Biochemist: The target is an S-protein homolog from Salvia: MIFKILFLITLSHLLLQTSARNCFLTNEYTVHVVTFLPEDSPPLEFHCASGNDDLGNHKLTSYATEFTWSFCENIAHNTLFFCTLRWGTKKRSVDVFKSSQSDKCSTGTCVWAAEEDGIYFSNNPPAYNKEFDWET

The starting minibinder is: MDEEDREIKKLLFMARVAVEKFQRNKDSFDIGKYIAAFERYAKESGSKVVEELARLASPLLRIMAREDDDD

Predicted starting complex, target first:
């Protein structure tokens, strides 16, 4: 019963990937911004943008919830996405994807996680490491 | 929410992202290495519930990976 549900989800995902080859001559990337902050603390608030797109303001309250987006690297290989994250009085600006550092995201999937002591990164979950402290 | 519930939610998030990654990068993704890392993460959590969830999820991940194997 649970196996049938997991199988159907996996099959649907495979079909979507087969029909969704969207990047011409460049790599596709997906960035995740997730909160691992206590639910009884201020929400994680952040704003993300690139040179071409404003991804808007977001607020995450529930533990292990996320904002995620996918994009194609531009042909000139100069794609940049950046986010400014806030947690109460704490703040941190992060370049969440940069073409000059695309090897950091070599699997095509980048996870940026906010924790009480800083900002963590993973290219290969579940392993992840602290990259930044919060700014005061 | 207690600490164990947080660890379970974190584990489920990480597992979901890893499955999406596997589907996207089938030729370069080593499901065996991911499963080992997943189990190690669960053991380091200190939660028996998280460890049991990792043990239950690992065979399902291997089964899904094998359905695309055409040996």
């Amino acid at each position: 019963m649970i196996f049938k549900i997991l199988f159907l989800i996996t099959l649907s995902h495979l079909l979507l990937q087969t029909s969704a080859r969207n990047c011409f001559l460049t790599n596709e990337y997906t960035v995740h911004v997730v909160t691992f902050l206590p639910e009884d603390s201020p929400p994680l608030e952040f704003h993300c943008a690139s040179g071409n797109d404003d991804l808007g303001n977001h607020k995450l309250t529930s533990y292990a919830t996320e904002f995620t987006w996918s994009f194609c690297e531009n042909i000139a290989h100069n794609t940049l996405f950046f986010c400014t994250l806030r947690w109460g009085t704490k703040k941190r600006s992060v370049d969440v994807f940069k073409s000059s550092q695309s090897d950091k995201c070599s699997t095509g999937t980048c996870v940026w996680a906010a924790e009480e002591d800083g900002i963590y990164f993973s290219n290969n979950p579940p392993a992840y490491n602290k990259e930044f402290d919060w700014e005061t | 929410m207690d600490e164990e519930d947080r660890e379970i939610k974190k584990l489920l998030f990480m597992a979901r992202v890893a499955v999406e990654k596997f589907q996207r990068n089938k030729d370069s993704f080593d499901i065996g290495k991911y499963i080992a890392a997943f189990e190690r993460y669960a053991k380091e959590s200190g939660s028996k519930v998280v460890e049991e969830l990792a043990r239950l999820a690992s065979p399902l991940l291997r089964i899904m990976a094998r359905e695309d194997d055409d040996d």

Structural biologist: All the structures and binding changes we discuss are computational predictions, not observations.

Biochemist: How does the binder fare with p.Arg6Tyr/p.Phe13Leu/p.Arg16Val/p.Asn25Arg?

Structural biologist: That is predicted to be deleterious, so the starting design remains the parent sequence. No reliable bound structure emerges, and the cause is uncertain. In the parent, Phe13 rests against target Val34, Phe36, Glu66 and Val111, while Arg16 forms a salt bridge with target Glu66. Leucine offers less surface, and valine has no charge.

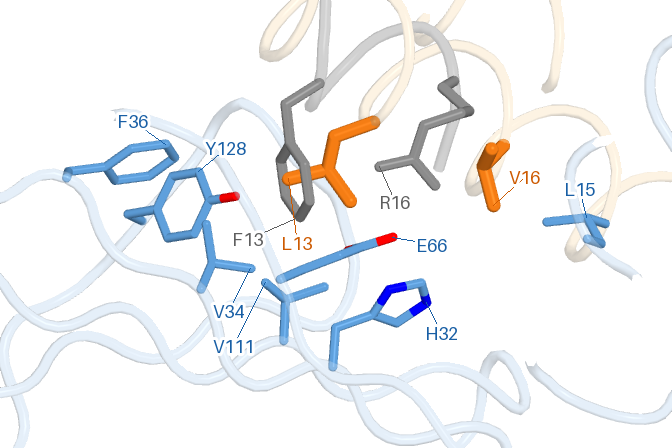
The p.Phe13Leu/p.Arg16Val sites near target Val34, Phe36 and Glu66, with old side chains gray, new ones orange and target residues blue. The close-ups each come from a single predicted structure, whose polar contacts are dashed; only those that persist from model to model count as bonds in the text.

Biochemist: What about p.Phe13Tyr/p.Met14Phe/p.Arg24Lys/p.Tyr34Ile?

Structural biologist: This mutant is computed to be favorable and becomes the parent sequence. Tyr13 keeps the ring's contacts and adds a hydrogen bond to target Glu66. Phe14 retains target Phe36, Pro126 and Tyr128 and also reaches Pro125, plausibly because flat rings fit well against prolines. Lys24 keeps a hydrogen bond to target Thr30 but loses Thr109, and Ile34 grazes target Asn124. No single mutation can take the credit.

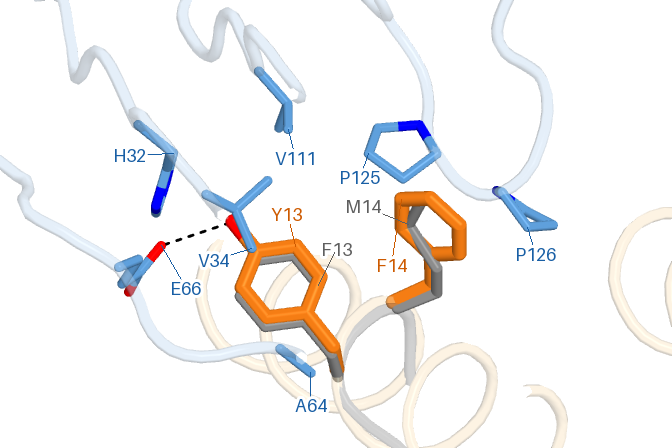
The p.Phe13Tyr/p.Met14Phe sites near target Glu66, Pro125 and Pro126, with the old binder laid onto the new pose.

Biochemist: And p.Arg16Lys/p.Leu56Ala/p.Pro59Ala?

Structural biologist: These are expected to help, and all carry forward. Lys16 makes a salt bridge with target Glu66, which Arg16 no longer does in the parent, and binder Lys24 gains one with target Glu28. Ala56 has little target contact and Ala59 none that lasts, though replacing proline may steady the third helix.

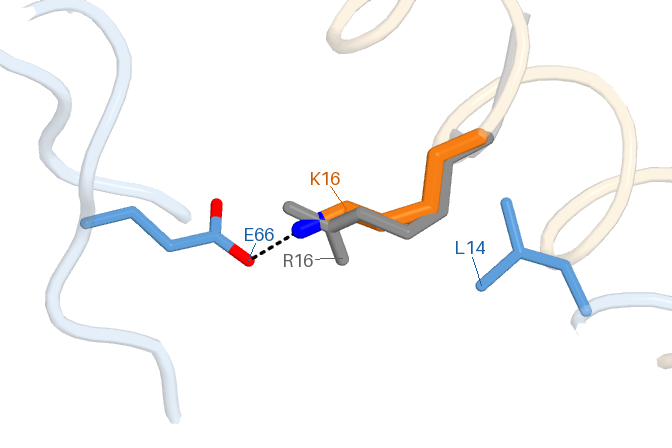
The p.Arg16Lys site with target Leu14 and Glu66.

Biochemist: What does p.Met1His/p.Lys9Pro/p.Tyr41Val/p.Leu53Ile do?

Structural biologist: It is expected to hurt, so the parent stays. His1 loses contact with target Tyr63, Val41 only skims target Pro126 where tyrosine lay against it, and Ile53 leaves target Lys4 and Phe7. Pro9 still meets target Tyr63, but proline cannot donate a backbone hydrogen bond and may distort the first helix.

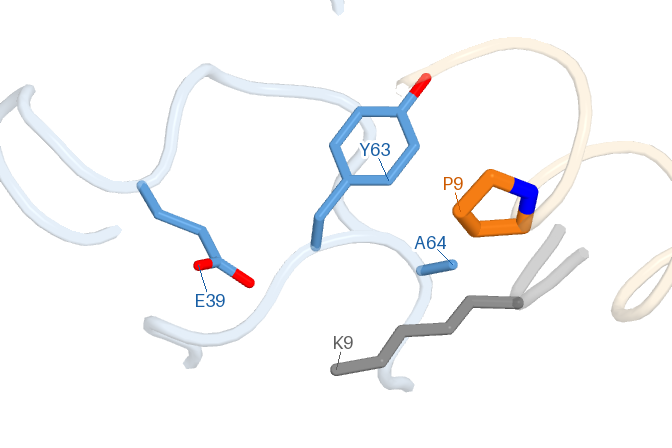
The p.Lys9Pro site with target Glu39, Tyr63 and Ala64.

Biochemist: How about p.Tyr13Asn/p.Phe14Asn/p.Leu53Phe?

Structural biologist: The prediction is strongly deleterious, and the mutant is dropped. Its placement on the target is too uncertain to give new contacts. My inference is that small, polar asparagines cannot cover the largely nonpolar surface around target Val34, Phe36 and Pro126 as the rings do.

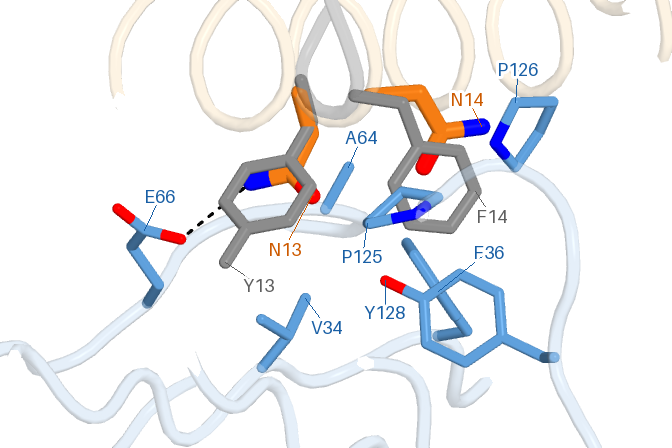
The p.Tyr13Asn/p.Phe14Asn sites with target Val34, Phe36, Pro126 and Tyr128.

Biochemist: What happens with p.Lys21Met alone?

Structural biologist: It is predicted to be beneficial, giving a new parent sequence. In the first helix, Lys21 hydrogen bonds to target Thr107 and the backbone of Asn123. Methionine gives up those bonds, stays against target Thr107 and Thr109, and adds Pro125. Binder Phe29 also meets target Thr107, although Lys24 loses its salt bridge. A flexible, nonpolar chain seems to suit these threonines and the proline better than a charge that must shed water.

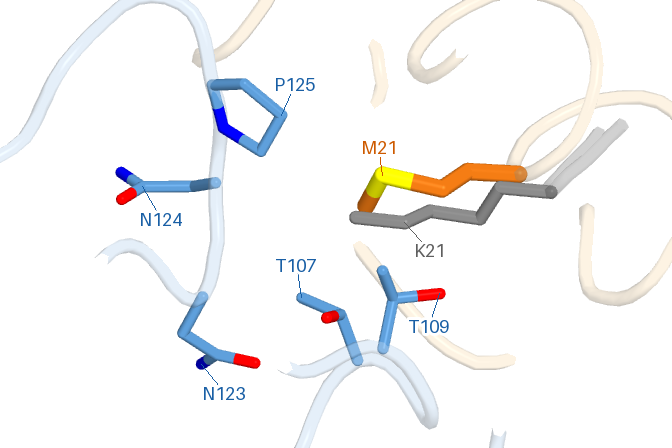
The p.Lys21Met site with target Thr107, Thr109 and Pro125.

Biochemist: And p.Lys10Leu/p.Phe38Ile/p.Leu53Trp?

Structural biologist: That is expected to hurt badly and is not kept. Lys10 lies against target Phe36 and Tyr63 while its amino group pairs with Glu115 and hydrogen bonds to Tyr128. Leucine has no polar tip and keeps only Phe36. Ile38 also loses target Pro126, and Trp53 finds no steady partner.

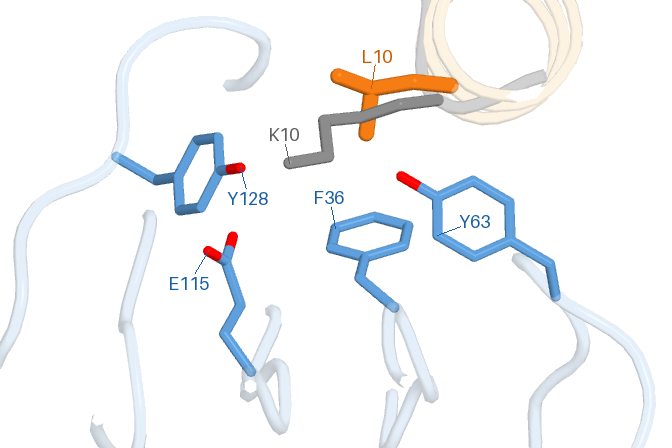
The p.Lys10Leu site with target Phe36, Tyr63, Glu115 and Tyr128.

Biochemist: What is the result for p.Arg6Asn/p.Tyr13Trp/p.Lys24Met?

Structural biologist: It is computed to be unfavorable, leaving the parent in place. Trp13 keeps the hydrogen bond to target Glu66 and extends to His32 and Ala64, and Asn6 still meets target Tyr63. But Met24 cannot make lysine's hydrogen bonds to target Thr30 and Ser70, and binder Met1 loses its contacts. Those losses may outweigh the larger ring, whose own effect is unknown.

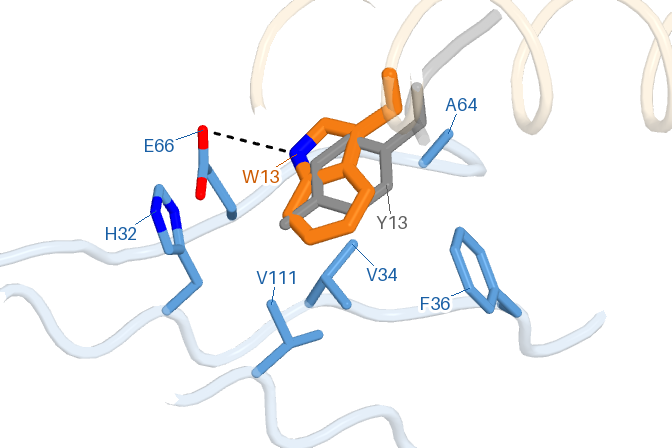
The p.Tyr13Trp site with target His32, Phe36, Ala64 and Glu66.

Biochemist: How does p.Tyr13Asn/p.Phe14Val/p.Phe29Tyr compare?

Structural biologist: It is predicted to be highly deleterious, so we keep the parent. Asn13 hydrogen bonds to target Glu66 and the backbone of Ala64, but abandons Val34, Phe36 and Val111. Val14 also loses target Phe36, while Tyr29 preserves the contact with target Thr107. Hydrogen bonds apparently cannot replace the nonpolar burial that the rings at 13 and 14 provide.

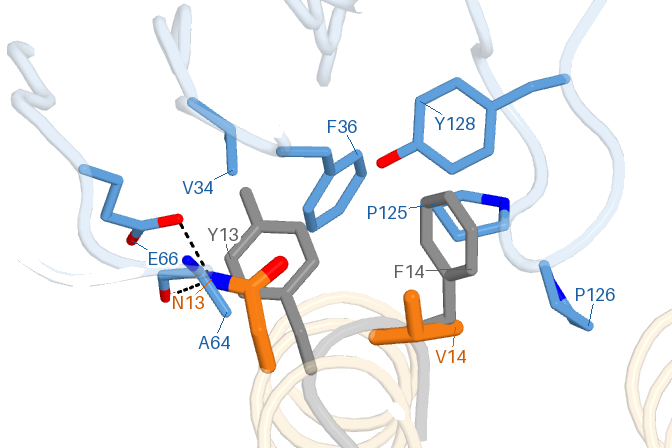
The p.Tyr13Asn/p.Phe14Val sites with target Val34, Phe36, Ala64 and Glu66.

Biochemist: What about p.Arg6Lys/p.Ser28Gly?

Structural biologist: The pair is predicted to be neutral, and the parent stands. Lysine, also long and positive, lies against target Tyr63 as arginine does. Gly28, in a loop, gives up only glancing contact with target Ser106 and Thr107.

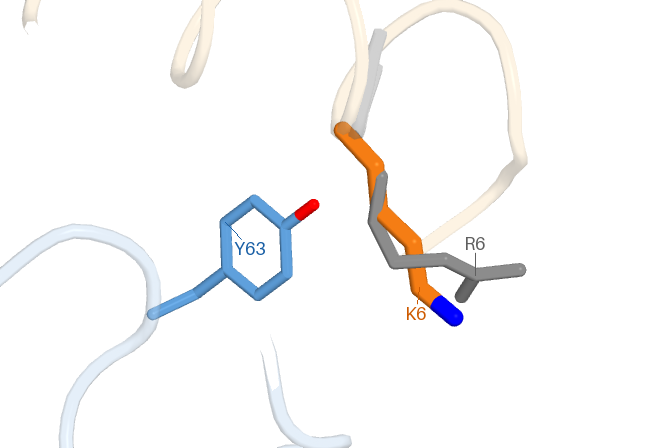
The p.Arg6Lys site with target Tyr63.

Biochemist: And p.Lys33Ser?

Structural biologist: It is expected to make essentially no difference and is not adopted. Neither side chain at this second-helix position has lasting contact with the target.

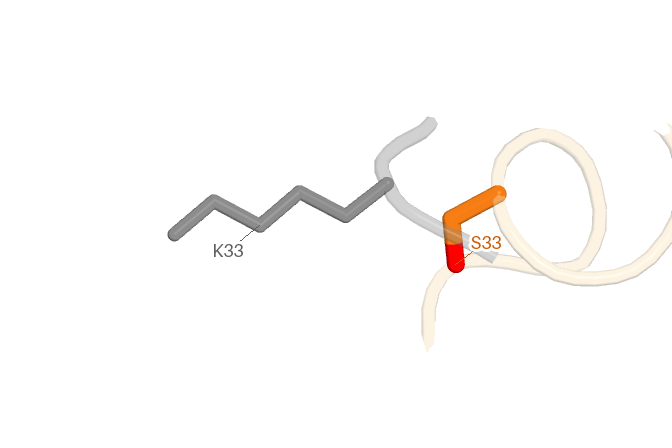
The p.Lys33Ser site, with no target residue close enough to be drawn.

Biochemist: What does p.Gln23Lys do?

Structural biologist: The computed effect is neutral, so the parent is unchanged. Gln23 has no steady partner, whereas lysine rests against target Leu14, Leu15 and Gln17 and hydrogen bonds to the backbone there. Contacts with this N-terminal stretch vary between models, which may be why these bring no benefit.

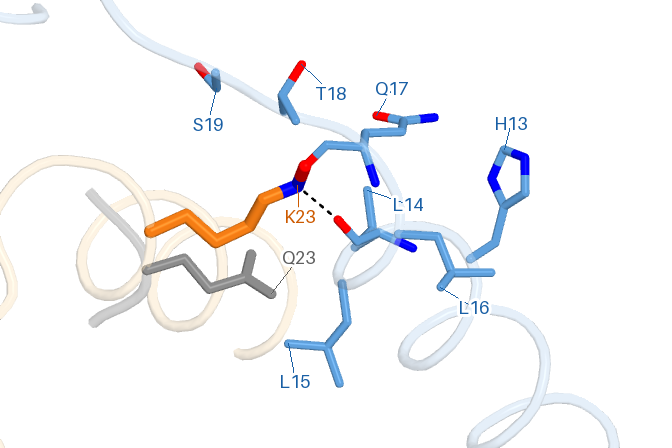
The p.Gln23Lys site with target Leu14, Leu15 and Gln17.

Biochemist: How does p.Arg6Lys/p.Asn25Asp/p.Ala37Gly fare?

Structural biologist: This combination is computed to be favorable and becomes the parent sequence. Lys6 stays against target Tyr63, Asp25 loses faint contacts with target Thr107 and Gly108, and Gly37 has less contact with target Pro126 than alanine. Binder Lys24 trades target Ser70 for a hydrogen bond to the Gly108 backbone, while binder Glu20 approaches the like charge of target Glu66. These contacts don't explain the gain.

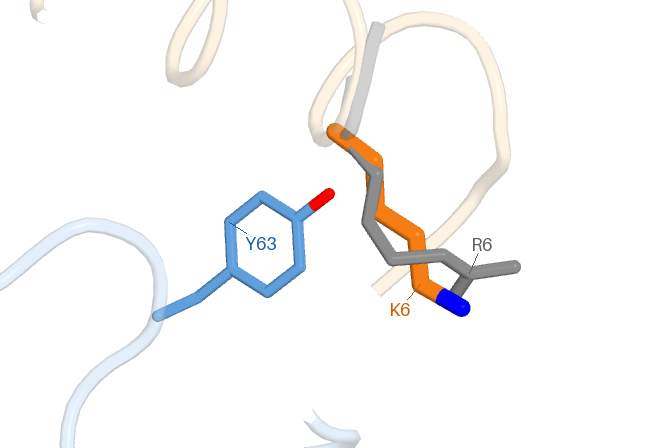
The p.Arg6Lys site beside target Tyr63.

Biochemist: And p.Phe29Met/p.Phe38Gln/p.Ala57Met?

Structural biologist: Together they are computed to be very unfavorable and are discarded. Met29 loses the ring's contact with target Thr107, and neighboring binder Ser28 loses its hydrogen bond to that residue's backbone. Gln38 still meets target Pro126, but a polar amide is probably a poorer partner for proline. Met57 makes no steady target contact.

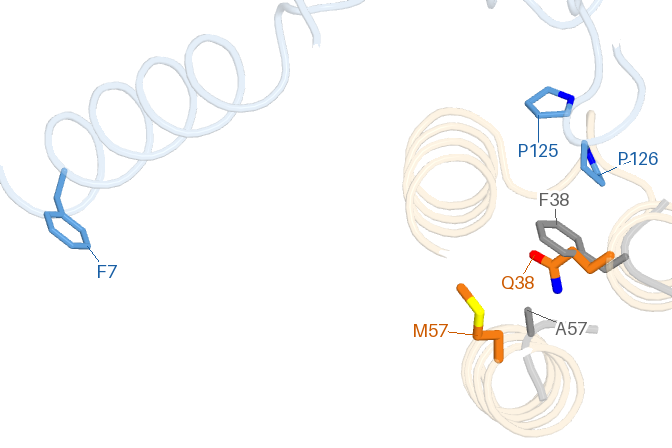
The p.Phe38Gln/p.Ala57Met sites with target Phe7, Pro125 and Pro126.

Biochemist: What about p.Ala15Asp/p.Val17Tyr/p.Ser28Ala?

Structural biologist: They are predicted to be about neutral, so the parent remains. Val17 touches target Pro125, while tyrosine adds Thr109, Cys110 and Val111, with hydrogen bonds to the backbone of Thr109 and Ser122. However, the binder shifts, Ala28 and Lys24 lack the parent's hydrogen bonds to the target backbone, and Asp15 has no steady partner. Gains and losses may cancel.

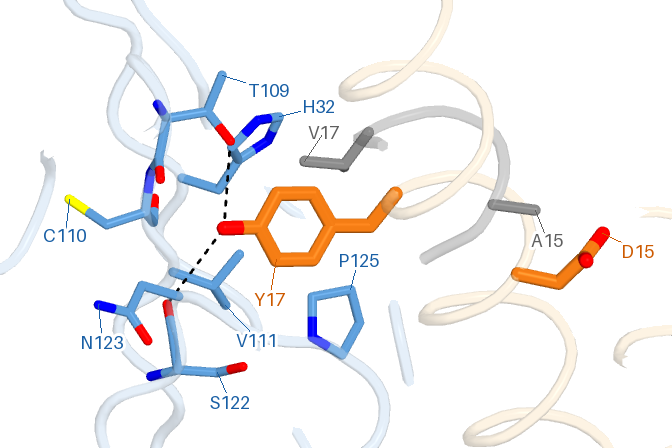
The p.Val17Tyr/p.Ala15Asp sites with target Thr109, Val111, Ser122 and Pro125.

Biochemist: How does p.Met21Gln/p.Met64Leu compare?

Structural biologist: It is expected to hurt and goes no further. Gln21 keeps target Thr109 but loses Thr107 and Pro125, and the binder moves. Position 64 has no steady target contact either way, so I suspect glutamine, which resembles methionine in length but is polar.

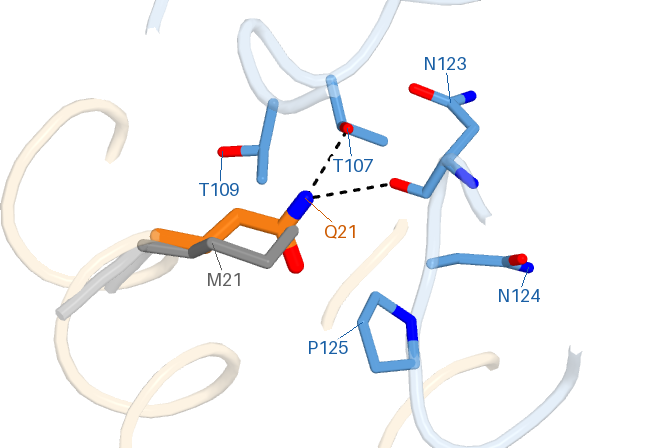
The p.Met21Gln site with target Thr107, Thr109 and Pro125.

Biochemist: And p.Met21Ile/p.Lys24Ile/p.Phe38Trp?

Structural biologist: This mutant is predicted to be severely deleterious, and the parent holds. Ile21 keeps only target Thr107, suggesting that a shorter, branched chain lacks the reach even though it is nonpolar. Ile24 forfeits the hydrogen bonds to target Thr30 and Gly108, while Trp38 stays against target Pro126. Their separate effects are unknown.

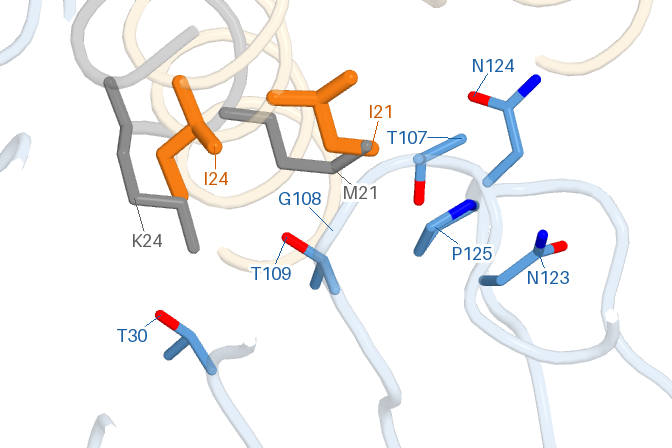
The p.Met21Ile/p.Lys24Ile sites with target Thr30, Thr107, Thr109 and Pro125.

Biochemist: What happens with p.Ala15Leu/p.Ile31Val?

Structural biologist: The pair is expected to help and is carried forward. Neither position contacts the target steadily, before or after, so the effect may be indirect, perhaps through how the helices fit together. Binder Val17 gains target His32, Lys24 exchanges its hydrogen bonds for a salt bridge with target Glu28, and binder Glu20 no longer crowds target Glu66.

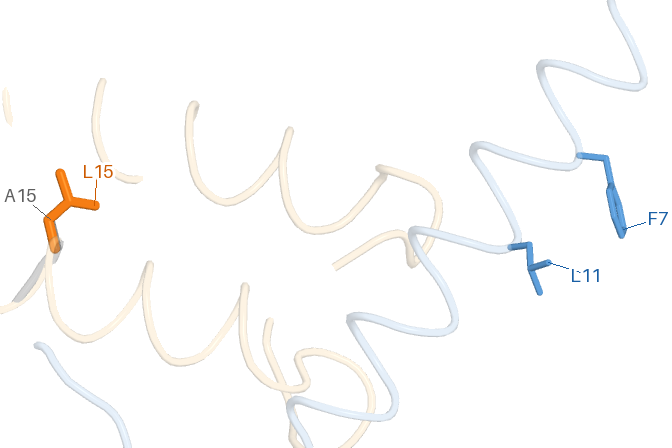
The p.Ala15Leu site with target Phe7 and Leu11.

Biochemist: Which design is best overall?

Structural biologist: That last mutant, predicted to be far more favorable than the start, with a confidently modelled interface: MDEEDKEIKKLLYFLKVAVEMFQKDKDSFDVGKIIAGFERYAKESGSKVVEELARAASALLRIMAREDDDD

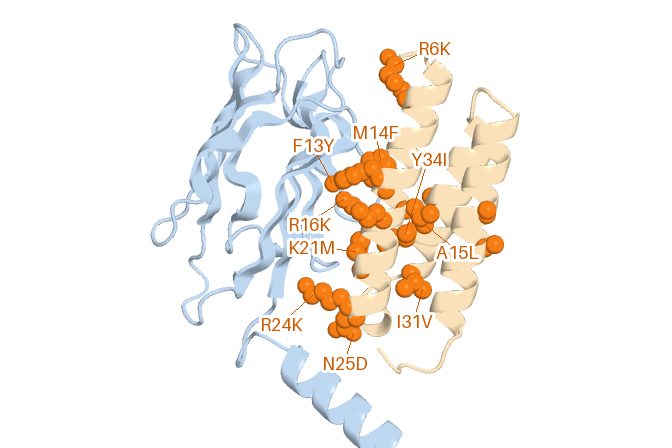
The whole final complex, with the target pale blue, the binder pale orange and side chains that differ from the start as orange spheres.

Biochemist: So what does this target want from a binder?

Structural biologist: The predictions favor a first helix with aromatic residues at its center: Tyr13 over target Val34, Phe36 and Val111, hydrogen bonding to Glu66, and Phe14 against target Phe36, Pro125, Pro126 and Tyr128. Further along, Val17 meets target His32 and Pro125, and a long, flexible, nonpolar Met21 spans target Thr107, Thr109 and Pro125. That methionine is the only gain traced to a single mutation.

Around this core, they favor positive side chains facing target glutamates: Lys10 with Glu115, Lys16 with Glu66 and Lys24 with Glu28. Binder Met1, Lys6 and Lys9 flank target Tyr63, Phe29 covers target Thr107, and Phe38 and Tyr41 lie against target Pro126.

Though the evidence comes from combined mutations, the predictions argue against small or polar residues at 13 and 14, nonpolar ones at 10, 16 and 24, glutamine or isoleucine at 21, replacing Phe38, and proline in the first helix. Extra contacts alone are no guarantee of better predicted binding.